Substitutions in a minibinder against a Burkholderia heparin lyase I family protein

The target is a heparin lyase I family protein from Burkholderia, or possibly one domain of it. Its site is a stretch of strands and adjoining loops bearing aromatic, polar and charged side chains.

Target sequence: MHGKLSTASHFIAANRGRPLGKYVNGRYFWIFAIWSFFLLSMVRPSFAESVIREPNFDNADSKISDFNGSYRLLSEGGRKFNMPYQGQSAQPQFSNRATRPGGRSLKLTIGPSAPGQKENDRSEFTLMHQGDPAGLRLGESRYIGFSIFFDEKNFPPPSGEIIVSQVWQAYKEKKTGPPAFIVMVPGKDDLSFVLATRDDTSEKSTQVPLGHVHFLRNTWNSVVLHVLPRAVNDPSGPGEIQMWLNGKYLGGAHRPWGYAVPNSVNAFDVRVGLYGNPQPVAHSVWIDQVRWGMTQESVTPN

The binder is a helical protein of 68 residues, starting from this sequence: DDAIYRRVYKELQKRIDEWDFDSFSAYAREAIRTEAPDASPEQKREILSILQGFFFDMLEMRDQRRER

In silico complex, binder last:
């Protein structure tokens, strides 16, 4: 009903996505001088055309603008990225805690919430926007990659739910919940999370069957999502969503997700960042190597 | 550089209840036409995408407040 994080209590219809193998046949015994020639050819063309967006927080012309605490943009190389803001959220910062020596990451913070605060806190980075010609459409396969870092001081165990990535869908007669999201849940294991989807059949989300999974503290976590949204009754078949963590396939679902829209215009935002229930302590993450592309390899953080 | 984004965001804060997606998009296209006339078609699509993002973000925030 509402776009609040209390949706974590929602029920599951479990479907497993198929593991994706990069190698159809893993036994290439061509150990050979001609290999350097063909290997360079095969690696380069696919890589150049597969990544679509890779904001680079390292760039000297990267800057964050704040509209008097009301909204935020990241500007880089003439391109703008929305940084949605809500509630009690500190200014996003570039940070020297980065995946590469000498690089920068983006630090995002929510909270601490005011006493009695009812509204959620948000500080997100929008990697792809609805309406972008290169964005996500129903029936299209794309990959999201990012690195995310949690430490003890800046991400204490949450007492409520915190989304760390979402695929949100814009539509004229808007449904309020994201059709796909990764949410940190209070639980037995530190940094436990759920990947979940929504479609037109219910306001409640359905978990993707990943088993019992969690992020690691004090190290960079490499996340890849395969996204192929298809609405209920799409004649081309069900949608697909799959997740890898630190190079390991966690699982997926082969089912409708996303909402039917009247036209073929891109209606999705792709976000990495924090959206959480009010909590009395701040929560921060660092994100880096945020990528939007056509293949798993093109977006896998390194 | 950020003038159109700041101005449209301020208008959204005042007028969010007057608009639906189509009427806001018409307003945003007019703002782009008058304030960024020399932008390329690709640049104009990007500006519009950012402004529409403001609209949906603000709708989400308003809907949260009404449910509380």
């Amino acid at each position: 009903m509402h776009g609040k994080l209390s949706t974590a209590s929602h029920f599951i219809a479990a479907n497993r996505g198929r593991p994706l193998g990069k190698y159809v046949n893993g036994r290439y015994f061509w150990i050979f001088a001609i290999w350097s020639f063909f290997l360079l050819s095969m690696v380069r063309p696919s890589f150049a055309e597969s990544v679509i967006r890779e904001p680079n927080f390292d760039n000297a012309d990267s800057k964050i603008s704040d509209f008097n605490g009301s909204y935020r943009l990241l500007s880089e190389g003439g391109r703008k990225f929305n940084m949605p803001y809500q509630g009690q959220s500190a200014q996003p910062q570039f940070s020297n805690r980065a995946t590469r020596p000498g690089g920068r990451s983006l630090k995002l913070t929510i909270g601490p919430s005011a006493p009695g605060q009812k509204e959620n806190d948000r500080s997100e980075f929008t990697l792809m926007h609805q309406g972008d010609p290169a964005g996500l459409r129903l029936g299209e396969s794309r990959y999201i990659g990012f690195s995310i870092f949690f430490d003890e001081k800046n991400f204490p165990p949450p007492s409520g739910e915190i989304i760390v990535s979402q695929v949100w869908q814009a539509y004229k007669e808007k449904k309020t919940g994201p059709p796909a999201f990764i949410v940190m849940v209070p639980g037995k294991d530190d940094l436990s999370f759920v990947l979940a989807t929504r479609d037109d059949t219910s306001e409640k989300s359905t978990q993707v069957p990943l088993g019992h999974v969690h992020f690691l503290r004090n190290t960079w976590n490499s996340v890849v999502l395969h996204v192929l949204p298809r609405a209920v009754n799409d004649p081309s078949g069900p949608g697909e969503i799959q997740m890898w963590l630190n190079g390991k396939y966690l699982g997926g679902a082969h089912r409708p997700w996303g909402y039917a829209v009247p036209n073929s215009v891109n209606a999705f935002d792709v976000r990495v960042g924090l959206y959480g229930n009010p909590q009395p302590v701040a929560h921060s993450v660092w994100i880096d190597q945020v990528r939007w592309g056509m293949t798993q390899e093109s977006v896998t953080p390194n | 550089d950020d003038a159109i984004y700041r101005r449209v965001y301020k208008e959204l804060q005042k007028r969010i209840d007057e608009w639906d997606f189509d009427s806001f998009s018409a307003y945003a296209r007019e703002a782009i036409r008058t304030e960024a006339p020399d932008a390329s078609p690709e640049q104009k699509r990007e500006i519009l995408s950012i402004l529409q993002g403001f609209f949906f973000d603000m709708l989400e925030m308003r809907d949260q407040r009404r449910e509380r």

All structures and binding outcomes here are computed predictions, not measurements. Each mutant is built on and compared with the current lead, initially the starting design. Substitutions are always in the binder.

Does Y9→N + R45→M + E60→Q + Q64→L favour binding or disfavour it? In helix 1, Y9 rests against target F67, S70 and Y71. In helix 3, R45 touches target P133, E60 forms salt bridges with target R122 and R271, and Q64 hydrogen-bonds to target Q86 and Y275. The prediction disfavours it. The binder shifts, N9 loses target F67, Q60 trades its salt bridges for neutral contacts, and L64 finds no lasting partner. Any of these losses could contribute.

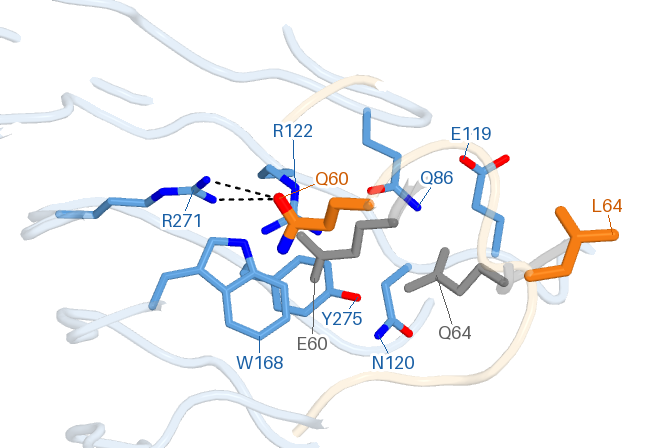
E60→Q + Q64→L near target Q86, R122, R271 and Y275, with old side chains gray, new ones orange and target residues blue. Only one of the repeated predictions is pictured each time, with dashes for its possible hydrogen bonds; some don't hold up in repeat predictions, and the text doesn't count them.

Does R6→K + Y9→R + E42→N + E60→A affect binding? R6 grazes target D66 to N68 and E42 grazes target R79, while Y9 and E60 hold their aromatic and charged partners. It seems to: predicted binding weakens greatly. In a shifted pose, R9 keeps only target Y71, and A60 touches target W168 but cannot pair with the arginines. Lost ring packing and charge pairing are plausible causes.

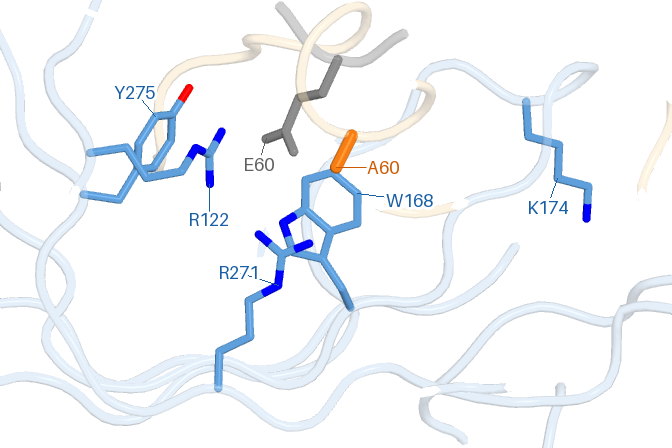
E60→A beside target R122, W168 and R271.

Is binding impaired by Y9→F + D63→T? Y9 hydrogen-bonds to the backbone of target S70, and D63 in helix 3 only brushes target T176. No, it is predicted to be preserved, and the current lead stays. F9 loses the hydrogen bond but still lies against target F67, S70 and Y71, while T63 meets target K175. The ring at position 9 appears to matter more than its hydroxyl.

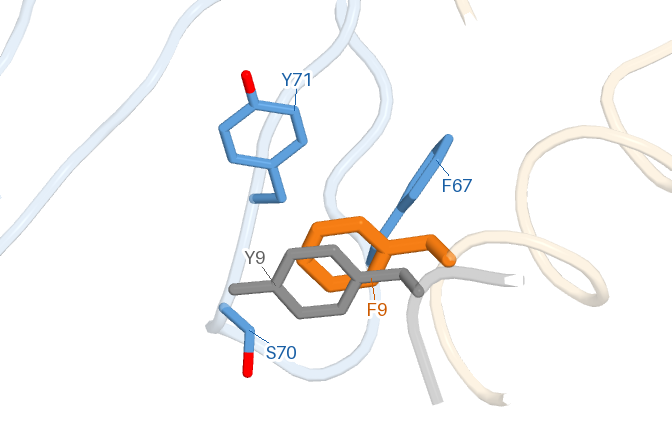
Y9→F beside target F67, S70 and Y71.

What happens to binding with R6→N + I50→H + E60→W + E67→N? I50, in helix 3, nestles among target K80, N82 and H129, E60 pairs with the target arginines, and R6 and E67 make only glancing contact. Predicted binding gets much weaker. The binder cannot be placed reliably, so its new contacts are unknown. A polar ring at 50 or a bulky, uncharged one at 60 may fit poorly.

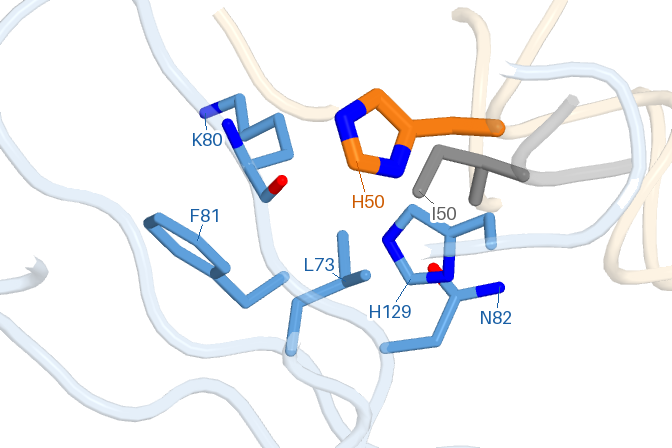
I50→H among target L73, K80, N82 and H129.

Does G53→A + D57→A favour binding or disfavour it? Midway along helix 3, G53 skims target Y71 and N82, while D57 hydrogen-bonds to target Y71, touches target P84 and pairs with target R271. The prediction strongly disfavours it. A57 retains only packing against target Y71, and A53 adds little contact. Losing the carboxylate is a likely cause, though the extra methyl at 53 may also count.

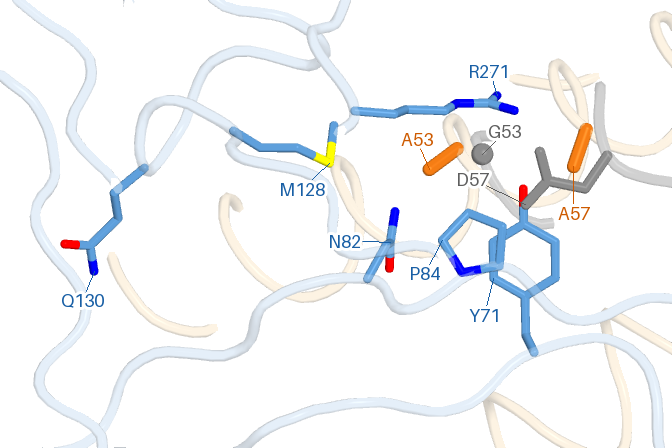
G53→A + D57→A near target Y71, N82, P84 and R271.

Does I50→E + D57→T affect binding? I50 supplies nonpolar contact with target K80, N82 and H129, and D57 offers its charge to target R271. It seems to: predicted binding falls sharply, and no dependable pose emerges. Partly burying a charge at 50 while removing a paired one at 57 could explain this.

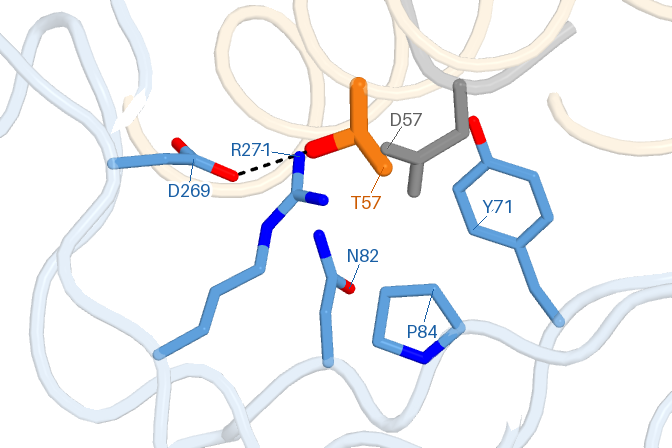
D57→T near target Y71, P84, D269 and R271.

Is binding impaired by Y5→M + R6→Y + E46→Y + S49→T? In helix 1, Y5 lies on target F67, L73 and K80, and R6 is barely engaged. In helix 3, E46 pairs with target R79 and S49 hydrogen-bonds to the backbone of target Q130. Yes, the prediction is that it is impaired. M5 keeps only target K80, Y46 replaces the salt bridge with a hydrogen bond and packing, and T49 touches target H129. New contacts from Y6 to target S70 and Y71 apparently do not compensate.

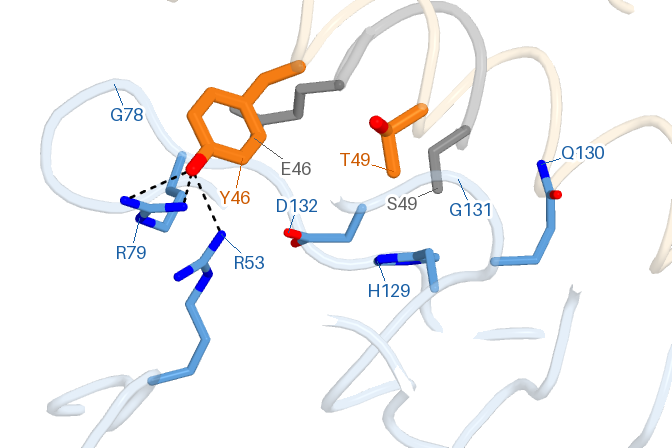
E46→Y + S49→T near target R79, H129 and Q130.

What happens to binding with Q13→H + I50→Y + Q52→N + Q64→N? Q13 and Q52 lightly touch target S70 and Q130 respectively, I50 sits against target K80, N82 and H129, and Q64 bonds to target Q86 and Y275. Predicted binding gets far weaker, and the binder's placement is uncertain. Tyrosine may be too large at 50, and asparagine too short at 64.

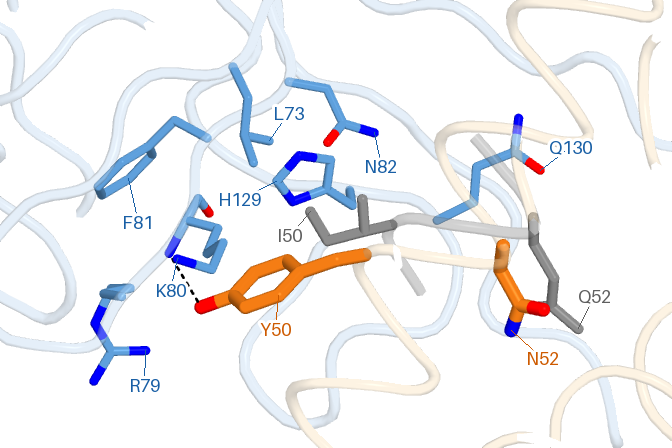
I50→Y + Q52→N near target K80, N82, H129 and Q130.

Does I50→Y + E60→D + R65→A + E67→V favour binding or disfavour it? Besides the packed I50 and paired E60, this replaces R65, which forms a salt bridge with target E119, and E67, which grazes the target's N-terminus. The prediction disfavours it. The binder moves, and Y50 contacts target K80 and H129 but not N82. D60 keeps its salt bridges and V67 gains packing around target Y275, so suspicion falls on bulk at 50, without proof.

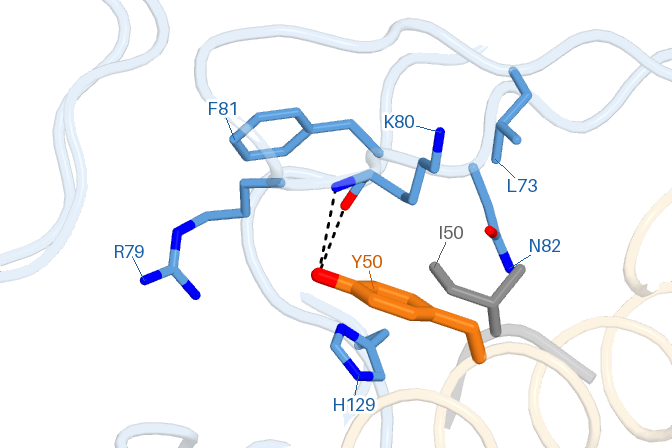
I50→Y among target L73, K80, N82 and H129.

Does R6→S + E42→Y + F56→N + M61→N affect binding? R6 and E42 are peripheral, while in helix 3 F56 covers target Q130, W168, A170 and Y171, and M61 touches target Q86. It doesn't appear to: predicted binding is about the same, and nothing is carried forward. The pose shifts, with hydrogen bonds from S6 to target Y71, Y42 to target R53, N56 to target Q130, and N61 to target Y85 and R122. These may offset the lost aromatic packing.

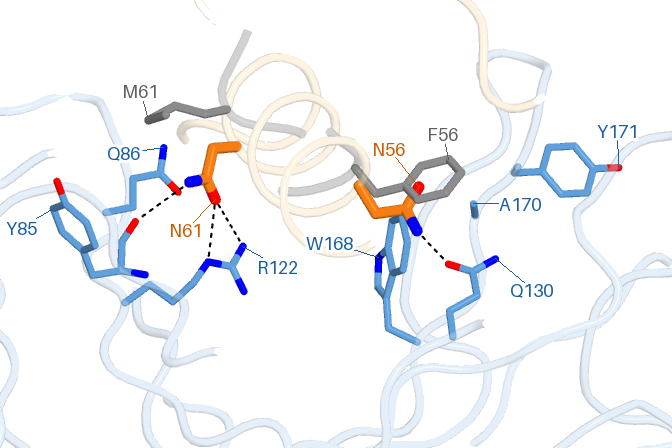
F56→N + M61→N near target Y85, Q86, R122, Q130 and W168.

Is binding impaired by R45→Y + E46→D? R45 leans on target P133, and E46 pairs with target R79. Yes, modelled binding is impaired. These contacts survive, but D46 sits near the like charge of target D132, and binder Y5 loses target F67 while binder D57 loses its hydrogen bond to target Y71. A similar pattern is tolerated in the previous mutant, so the contacts do not clearly explain the result.

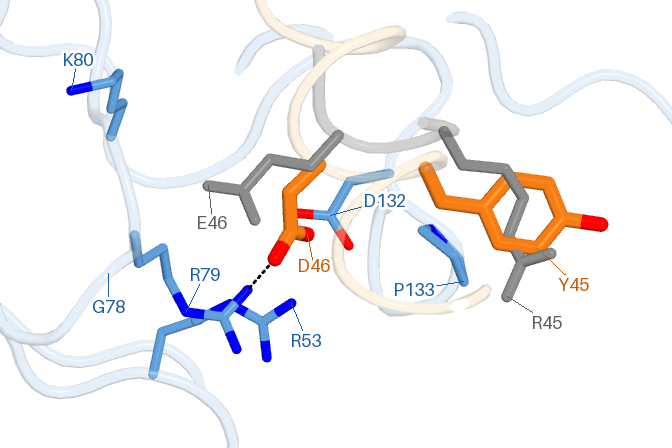
R45→Y + E46→D near target R79, D132 and P133.

What happens to binding with Q13→K + E67→R? Q13 in helix 1 just reaches target S70, and E67 at the end of helix 3 brushes target M1, H2 and K4. Predicted binding improves, and this mutant becomes the current lead. K13 remains marginal, R67 has no steady partner, and some contacts elsewhere drop away, including the salt bridge from binder E60 to target R271. The contacts do not account for the gain.

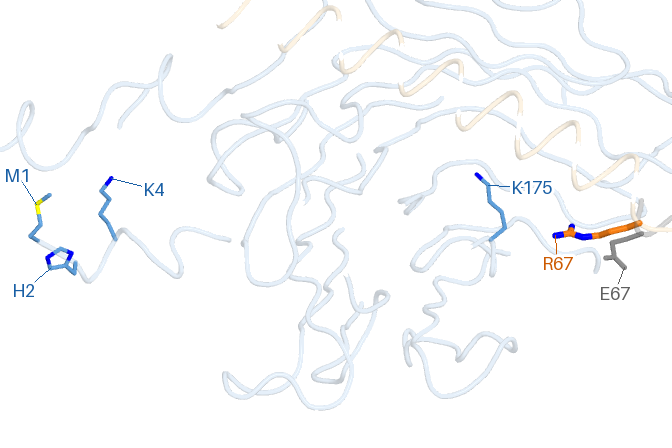
E67→R near target M1, H2, K4 and K175.

Does F21→Y + R33→A + F54→M + Q64→E favour binding or disfavour it? In helix 2, F21 touches target K172 and R33 has no stable target contact. In helix 3, F54 lies on target Y71, L73 and N82, and Q64 bonds to target Q86 and Y275. The prediction favours it, and all four substitutions join the current lead. Y21 meets target V265, M54 lies on target F67 and Y71, and A33 stays unengaged. E64 keeps the hydrogen bonds and adds a salt bridge to target R122, an attractive explanation, although no mutant isolates it.

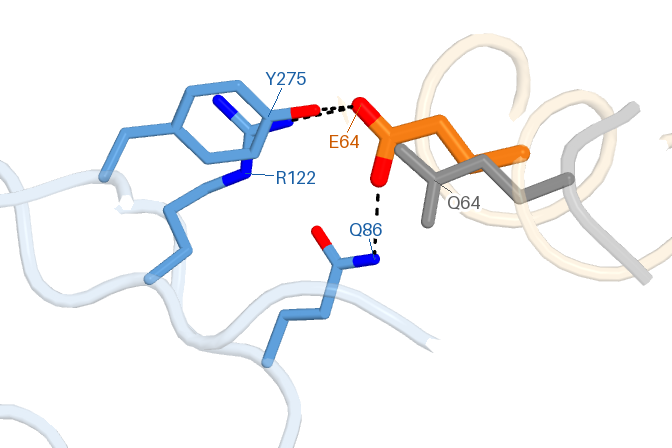
Q64→E beside target Q86, R122 and Y275.

Does R6→K + D57→H affect binding? R6 now rests on target F67, and D57 engages target Y71 and R271 despite the nearby negative charge of target D269. It seems to: predicted binding weakens. K6 keeps its contact, and H57 packs against target Y71, P84 and R122 and bonds to the backbone of target Y85. The salt bridge to target R271 is gone, which probably outweighs any relief from repulsion.

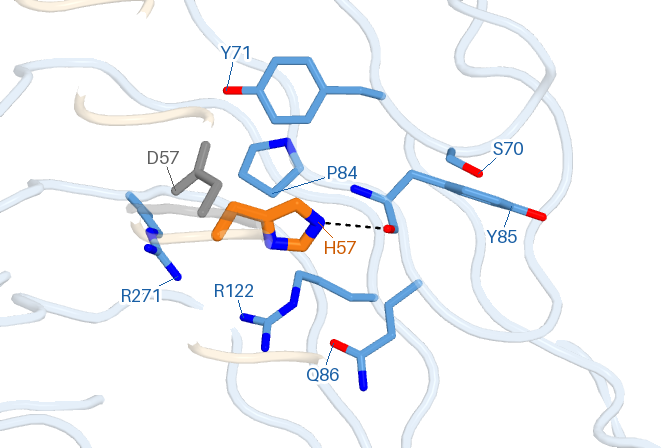
D57→H near target Y71, P84, Y85, R122 and R271.

Is binding impaired by Y9→W + M54→I + E60→Q + M61→S? Y9 and M54 both lie against target F67 and Y71, and M61 touches target Q86. In the current lead, E60 pairs with target R122 and R271 and hydrogen-bonds to target W168. Yes, it is predicted to be severely impaired. W9 and I54 both lose target F67, Q60 keeps just a hydrogen bond to target R122, and S61 adds one to target E119. Thinner packing together with lost charge pairing is the likely reason.

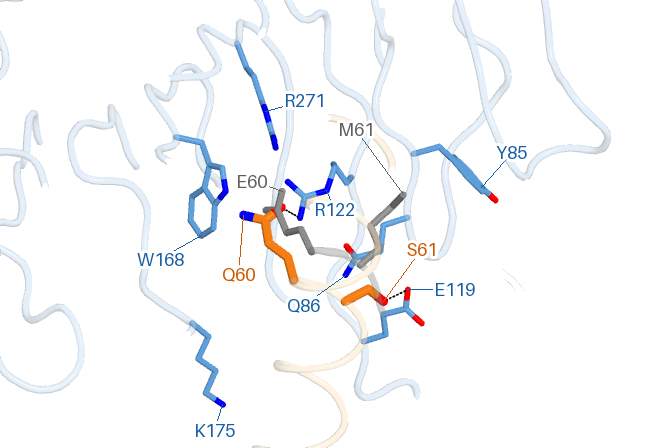
E60→Q + M61→S near target Q86, E119, R122, W168 and R271.

What happens to binding with I50→V + F56→N? I50 contacts target L73, K80, N82 and H129, and F56 lies on target Q130 and A170. Nothing really; predicted binding is roughly unchanged, and the current lead stays. V50 keeps target K80 and H129 and the backbone hydrogen bond to target N82, while N56 retains the same partners. A smaller branched side chain seems sufficient at 50, and the ring at 56 again looks dispensable.

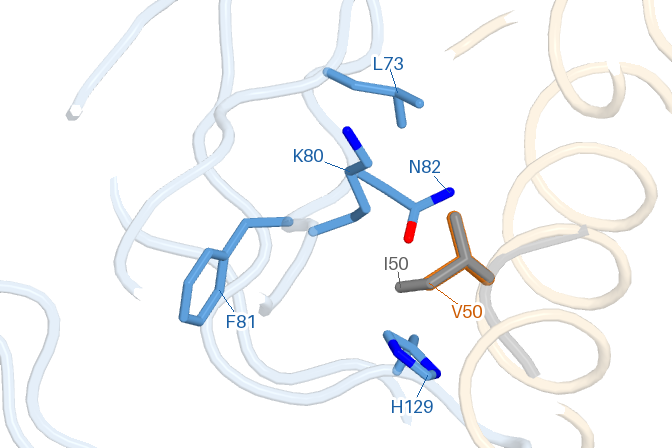
I50→V among target L73, K80, N82 and H129.

The best design overall carries Q13→K + F21→Y + R33→A + F54→M + Q64→E + E67→R. It is predicted to bind far better than the start, with a confidently modelled interface.

Final sequence: DDAIYRRVYKELKKRIDEWDYDSFSAYAREAIATEAPDASPEQKREILSILQGMFFDMLEMRDERRRR

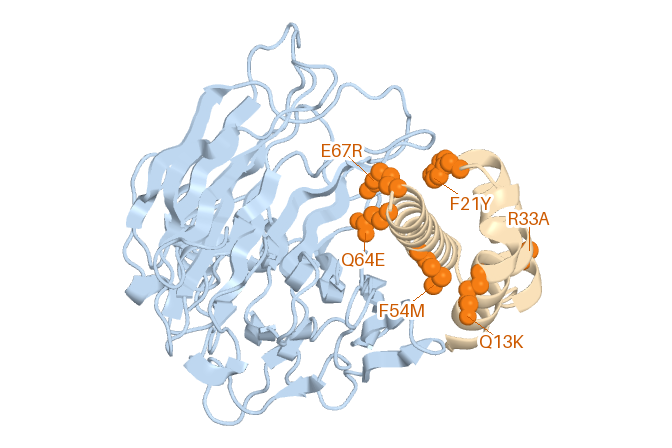
The final complex, with the target pale blue, the binder pale orange and side chains that differ from the start as orange spheres.

What does this target want from a binder? Every mutant combines substitutions, so preferences at single positions are inferences. The predictions favour an acidic face on helix 3: D57 against target R271 and Y71, E60 between target R122 and R271, and E64 reaching target R122, Q86 and Y275. Earlier in that helix, E46 pairs with target R79.

They also favour covering target F67, Y71 and L73, using tyrosine at binder position 5, tyrosine or phenylalanine at 9, and methionine or phenylalanine at 54. Position 50 suits a compact, branched, nonpolar residue, isoleucine or valine, while 56 tolerates asparagine. Binder K13 and R67 are favoured together, for reasons the contacts leave open.

The changes to avoid are those that accompany weaker predicted binding: removing the negative charge at 57 or 60, placing a ring or an acid at 50, and giving position 9 a side chain that no longer packs against target F67.